The starting design is a 69-residue minibinder that finds no well-defined position on its target, adenylyl cyclase-associated protein 1-like isoform X1 from sea anemones (Actiniaria). All structures and binding changes described here are computed, not measured.

Target sequence, possibly a single domain: MASASVQGYDEVLKGQFAVYKKISEQIGGDVKEQSDLVKQALDAERAFLVTAAGRAKPSQDELTKMLEETSKKMNAVEEFRNKNRGSKQFNHLSSVSEGIGALGWVVAPMKPDAFVKEKINAAEFYTNRVLKDFKDQDAKHADWVKAFLGALKELEAYTKKHHSAALTWGK

Starting binder: SDADLERAVEEAARHLRIAARAYRRAKSDGGSSPAEIERYRRRLRRLMFIYKWSFDPDTFREILRRVAQ

Each variant is built on and compared with the reference, the best design up to that point.

F49D replaces a phenylalanine in the binder's second helix, whose contacts cannot be assigned in the starting design. The prediction suggests far better binding, and the variant becomes the reference. Asp49 rests against the target's Ser71 and hydrogen-bonds to Asn75. A short polar side chain probably suits this polar patch better than a large aromatic ring.

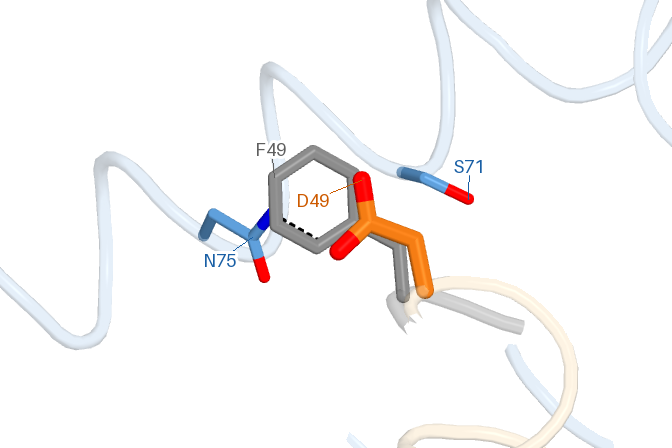
F49D beside target Ser71 and Asn75, with the old side chain gray, the new one orange and target residues blue. The close-ups each come from a single predicted structure, whose polar contacts are dashed; the discussion ignores those that don't recur across predictions.

R46K/I50H/Y51L/W53H alters the same helix. Arg46 lies along the target's Thr64, Lys65 and Glu68, forming a salt bridge with the last. Ile50 covers target Thr64, Leu67 and Val107, and Tyr51 hydrogen-bonds to target Gln60. Trp53 sits among target Met74, Asn75, Glu78 and Gly101, with a hydrogen bond to Asn75. As modelled, the substitutions make the binder far less sticky, and it no longer docks reliably. Putting histidine at two hydrophobic contacts is a plausible cause, though the effects cannot be separated.

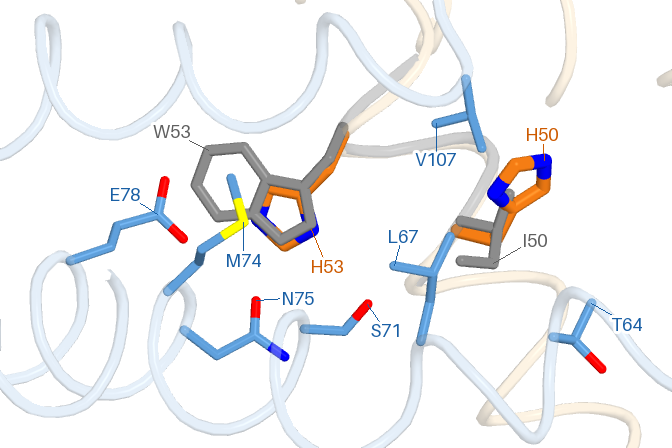
W53H and I50H overlaid on the reference pose, with target Thr64, Leu67, Ser71, Met74, Asn75, Glu78 and Val107.

D49Q lengthens and neutralizes the side chain that meets the target's Ser71 and Asn75. In silico, affinity declines relative to the reference. Gln49 still touches Ser71 but loses the hydrogen bond, suggesting that aspartate's reach or charge matters beyond polarity alone.

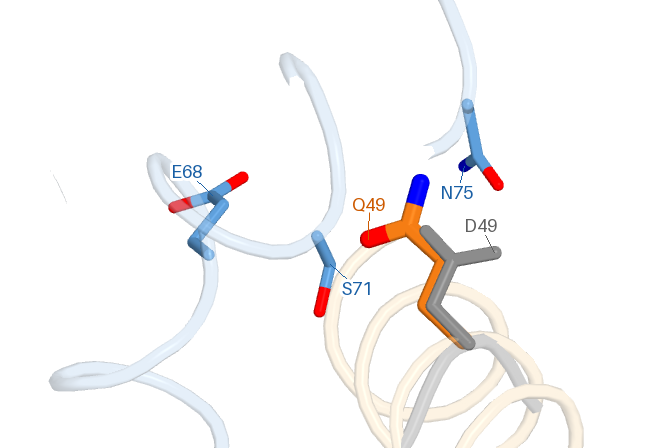
D49Q with target Glu68, Ser71 and Asn75.

R46K/I50V/K52R/F55E revisits binder Arg46 and Ile50, both on the target's Thr64. It also changes Lys52, which hydrogen-bonds to target Asn75 and pairs with Glu78, and Phe55, a loop residue on target Pro109. The predicted result is a heavy loss for binding, with no dependable placement. Bringing a charge up to the proline may hurt, as may exchanging lysine and arginine.

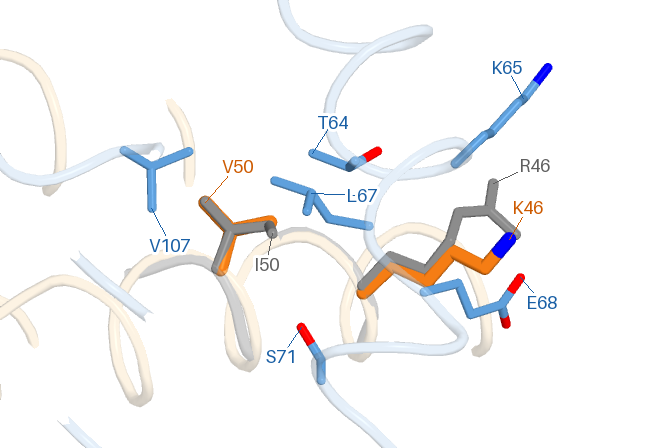
R46K and I50V overlaid on the reference pose, with target Thr64, Lys65, Leu67, Glu68, Ser71 and Val107.

I50V/S54A trims two second-helix residues that both touch the target's Val107. The computed verdict is beneficial, and both substitutions join F49D in the reference. Val50 keeps the contacts with target Thr64, Leu67 and Val107, and Ala54 stays on Val107. Shedding a carbon and a hydroxyl may improve the fit to this largely nonpolar surface, but the unchanged contacts do not show which matters.

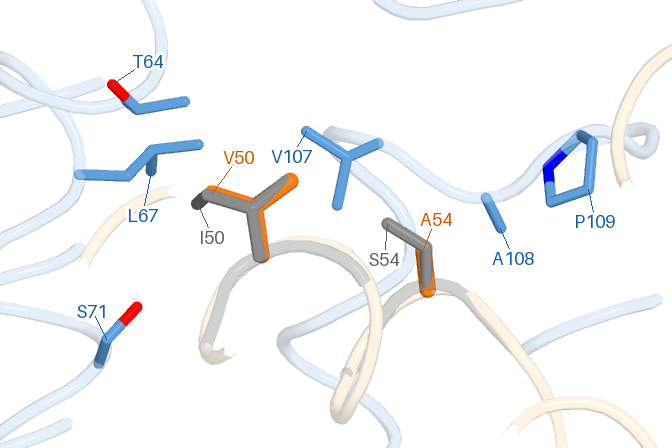
I50V and S54A with target Thr64, Leu67, Ser71, Val107, Ala108 and Pro109.

K52R/A54L/F55Y/D56N spans the end of the second helix and the following loop. Lys52 holds target Asn75 and Glu78, Ala54 meets target Val107, Phe55 covers target Pro109, and Asp56 grazes target Lys119. Predicted engagement wanes sharply, and the binder's position becomes uncertain. Leucine may be too bulky where alanine fits, although it is not tested alone.

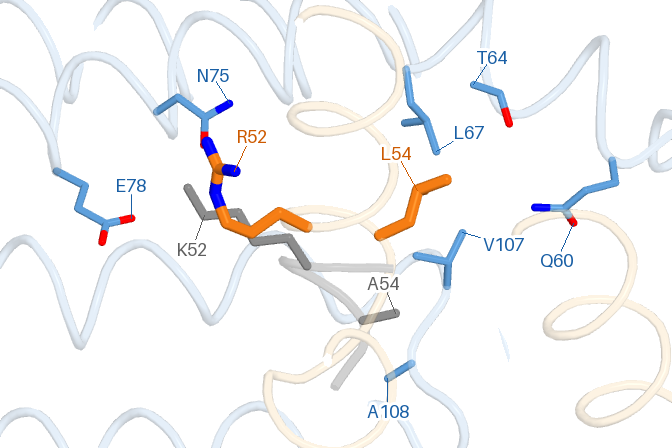
A54L and K52R with target Gln60, Thr64, Leu67, Asn75, Glu78, Val107 and Ala108.

M48V changes a second-helix residue with no lasting target contact. The calculation suggests essentially unchanged binding, so the reference stands. Val48 also stays clear of the target. Binder Arg46 loses its salt bridge to target Glu68, at no evident cost.

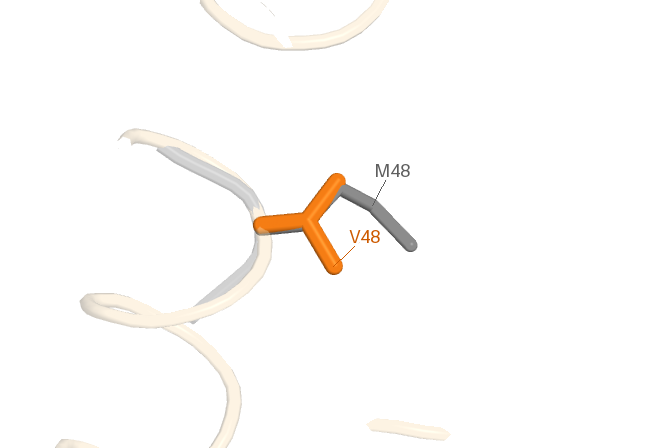
M48V, with no target residue near enough to draw.

L5K/R42M/R43Y/R45K involves both helices. Leu5, in the first, brushes target Pro109. In the second, Arg42 and Arg43 form salt bridges with target Glu68 and Asp61 respectively, while Arg45 has no regular partner. The modelled binder comes out less sticky. Met42 only skims Glu68, Tyr43 leans on Asp61, and neither new lysine engages the target. Losing both charge pairs is the likeliest explanation.

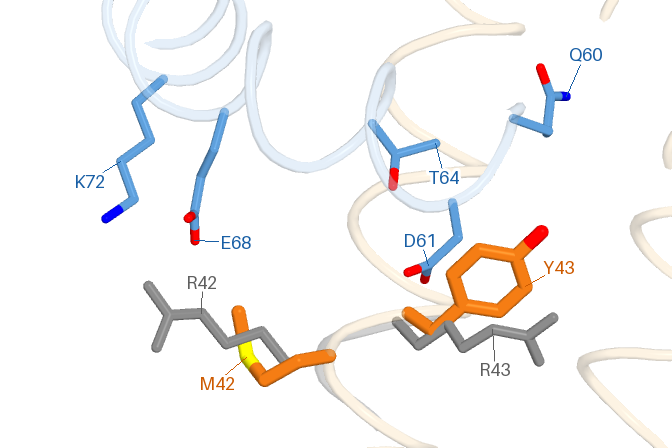
R43Y and R42M with target Gln60, Asp61, Thr64, Glu68 and Lys72.

G31R replaces a binder loop glycine that lies off the interface. Computed affinity is on par with the reference, which is retained. Arg31 finds no partner on the target either, so its charge presumably adds little.

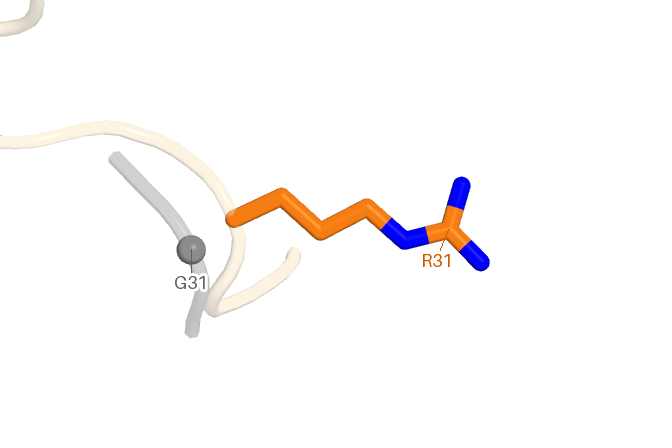
G31R, with no target residue within drawing range.

R46K on its own keeps the positive charge of the residue spanning target Thr64, Lys65 and Glu68. It is predicted to be a major setback for binding. Lys46 still touches Thr64 and pairs with Glu68, but lets go of Lys65. Elsewhere, binder Arg42 loses its salt bridge to target Glu68, Asp49 leaves target Ser71, and Tyr51 loses its bond to target Gln60. Arginine's longer reach and flat guanidinium group seem to seat the whole helix. This substitution could also account for the losses in both earlier variants that contain it.

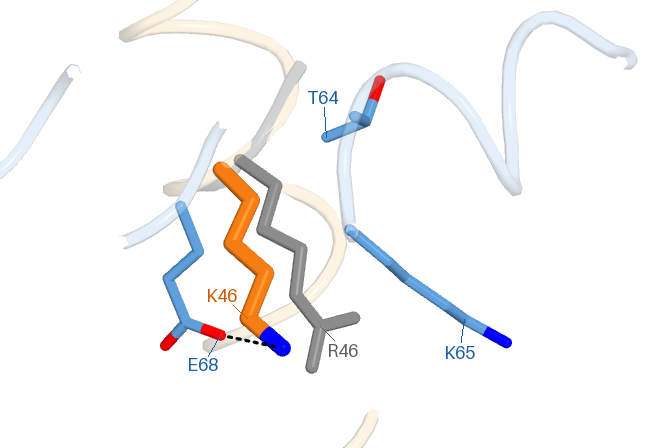
R46K with target Thr64, Lys65 and Glu68.

R43H/D49L/K52T/F55I replaces the binder's partners for target Asp61 (Arg43), Ser71 and Asn75 (Asp49), Asn75 and Glu78 (Lys52), and Pro109 (Phe55). The modelled verdict is strongly detrimental, and no clear docking emerges. Removing so many polar anchors at once probably leaves too little to position the helix.

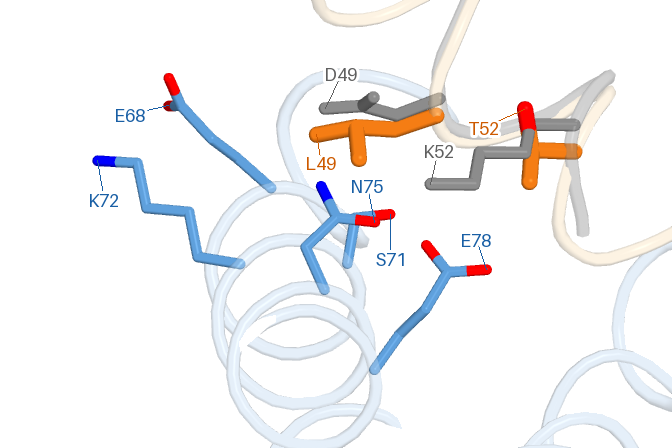
D49L and K52T overlaid on the reference pose, with target Glu68, Ser71, Lys72, Asn75 and Glu78.

L5F/R42Q/R45E/R46E changes Leu5, at the edge of target Pro109, along with the unpartnered Arg45 and both arginines that pair with target Glu68. Expected engagement falls steeply, leaving the binder without a settled position. Repulsion between Glu68 and the new glutamates is plausible, but R46K suggests that losing Arg46 could be enough.

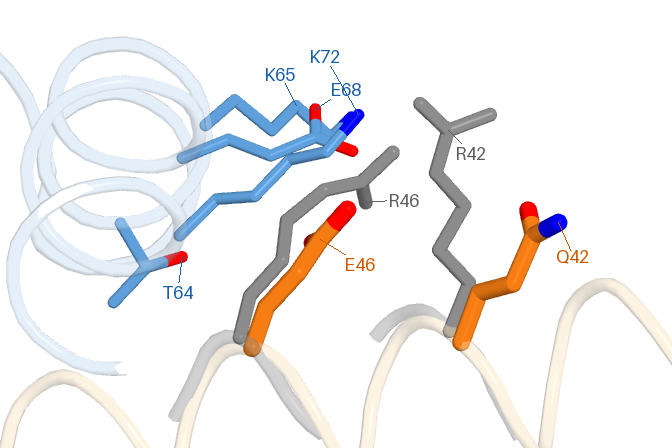
R46E and R42Q with target Thr64, Lys65, Glu68 and Lys72.

R45Q neutralizes only the second-helix arginine at position 45, which makes no persistent target contact. The prediction points to about the same binding, and the substitution is not kept. Gln45 likewise has no partner. The bridge from binder Arg46 to target Glu68 again disappears without apparent penalty.

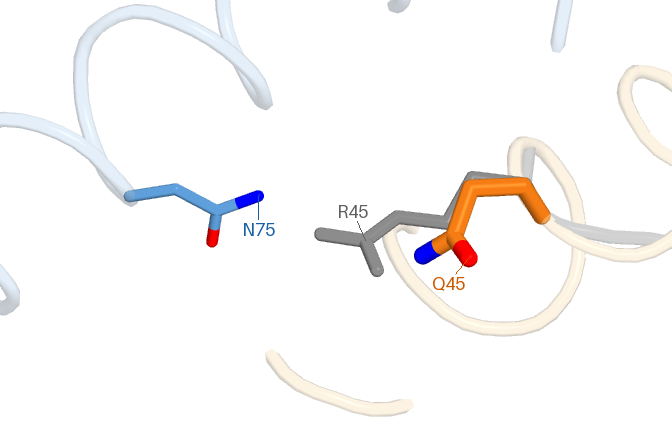
R45Q with target Asn75.

S1G/D2E/L47H/D56S changes two N-terminal residues that are off the interface, the second-helix Leu47 resting on target Gln60, and the loop Asp56 that grazes target Lys119. In silico, affinity improves, and this variant becomes the reference. His47 keeps the Gln60 contact, reaches target Thr64 and hydrogen-bonds to Asp61. The other new residues make no stable contact, and Arg46 gives up its bridge to target Glu68. Histidine's ability to both pack and hydrogen-bond offers a possible explanation, but no variant isolates it.

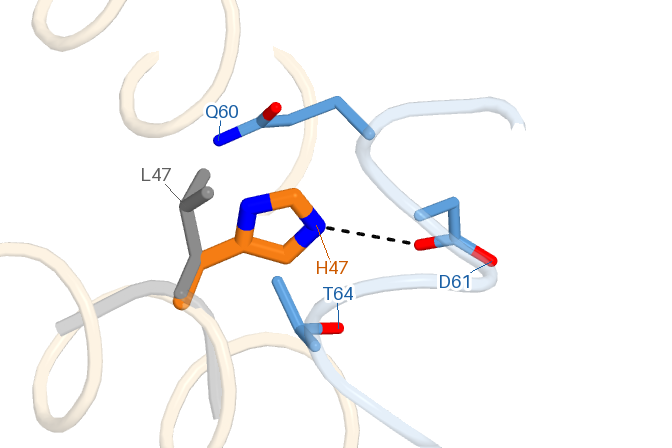
L47H with target Gln60, Asp61 and Thr64.

Y51A/A54G removes the tyrosine bonded to target Gln60 and the methyl group on target Val107. The pair is predicted to be neutral for binding and is not carried forward. Ala51 loses contact, while Gly54 lightly brushes target Gly104, Val107, Ala108, Pro109 and Phe115. New contacts may compensate: binder Arg46 pairs with target Asp61 and hydrogen-bonds to Thr64, and binder His47 settles against Asp61.

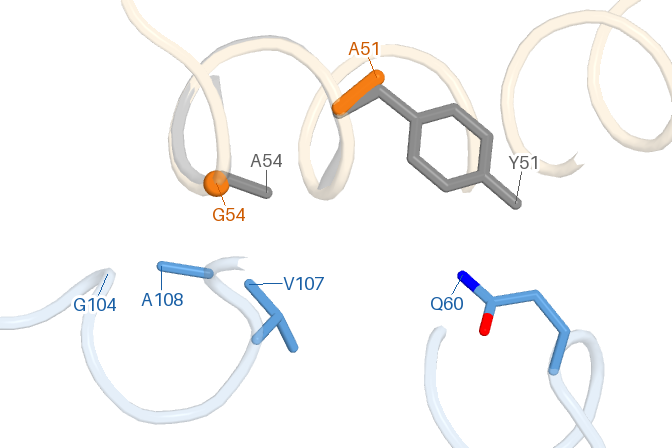
A54G and Y51A with target Gln60, Gly104, Val107 and Ala108.

Y51R puts a long, charged side chain in place of the same partner of target Gln60. The computed change is inconsequential, so Tyr51 stays. Arg51 preserves the hydrogen bond, binder Arg46 gains one to target Thor64, and binder His47 slips off Gln60. With the preceding variant, this suggests that position 51 is tolerant.

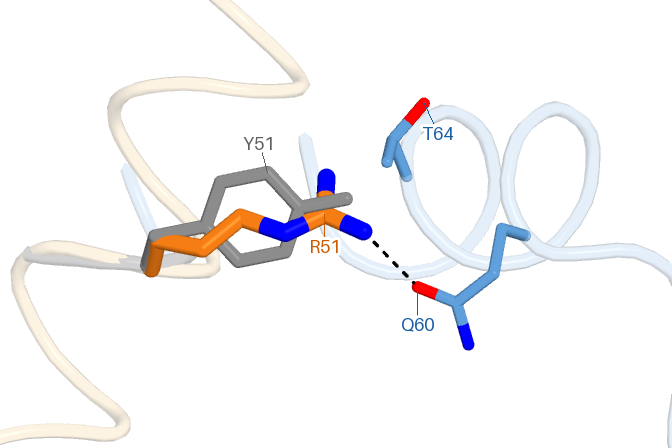
Y51R with target Gln60 and Thr64.

The best design overall is S1G/D2E/L47H/D56S on top of F49D and I50V/S54A. It has a confidently modelled interface and is predicted to bind far better than the starting design.

Final binder: GEADLERAVEEAARHLRIAARAYRRAKSDGGSSPAEIERYRRRLRRHMDVYKWAFSPDTFREILRRVAQ

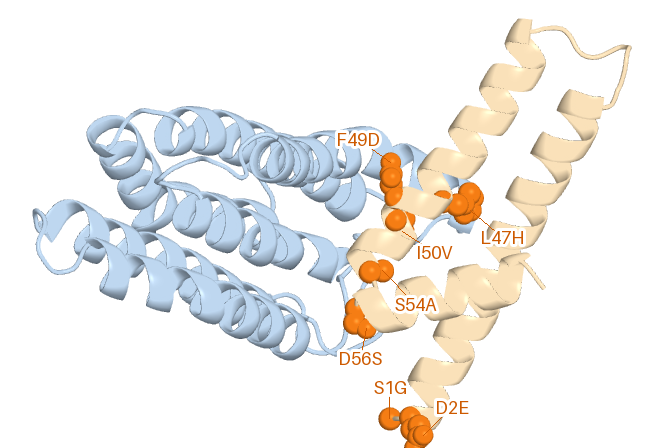
The final complex, with the target pale blue, the binder pale orange and side chains that differ from the start as orange spheres.

For this target, the predictions favor an interface carried by the binder's second helix, with Ala8 and His15 of the first helix touching target Pro109 and Gln60. At one end, they favor Arg42 and Arg43 facing the target's acidic Glu68 and Asp61. Position 46 wants arginine specifically, apparently more for its shape and packing than for its salt bridge. Nearby, His47 fits among target Gln60, Asp61 and Thr64, and position 49 prefers a short aspartate against target Ser71 and Asn75.

Farther along, the favored design places small nonpolar residues, Val50 and Ala54, on target Val107. It keeps Lys52 paired with target Glu78, the large ring of Trp53 against target Met74, Ile100 and Gly101, and Phe55 on target Pro109, although these positions are only changed in combination.

Binder positions 31, 45, 48 and 51 tolerate the single substitutions tried. The predictions disfavor lysine at 46 and phenylalanine or glutamine at 49. Less directly, they argue against removing the positive charges that face the target's acids, putting polar residues at 50, 53 or 55, and adding bulk at 54.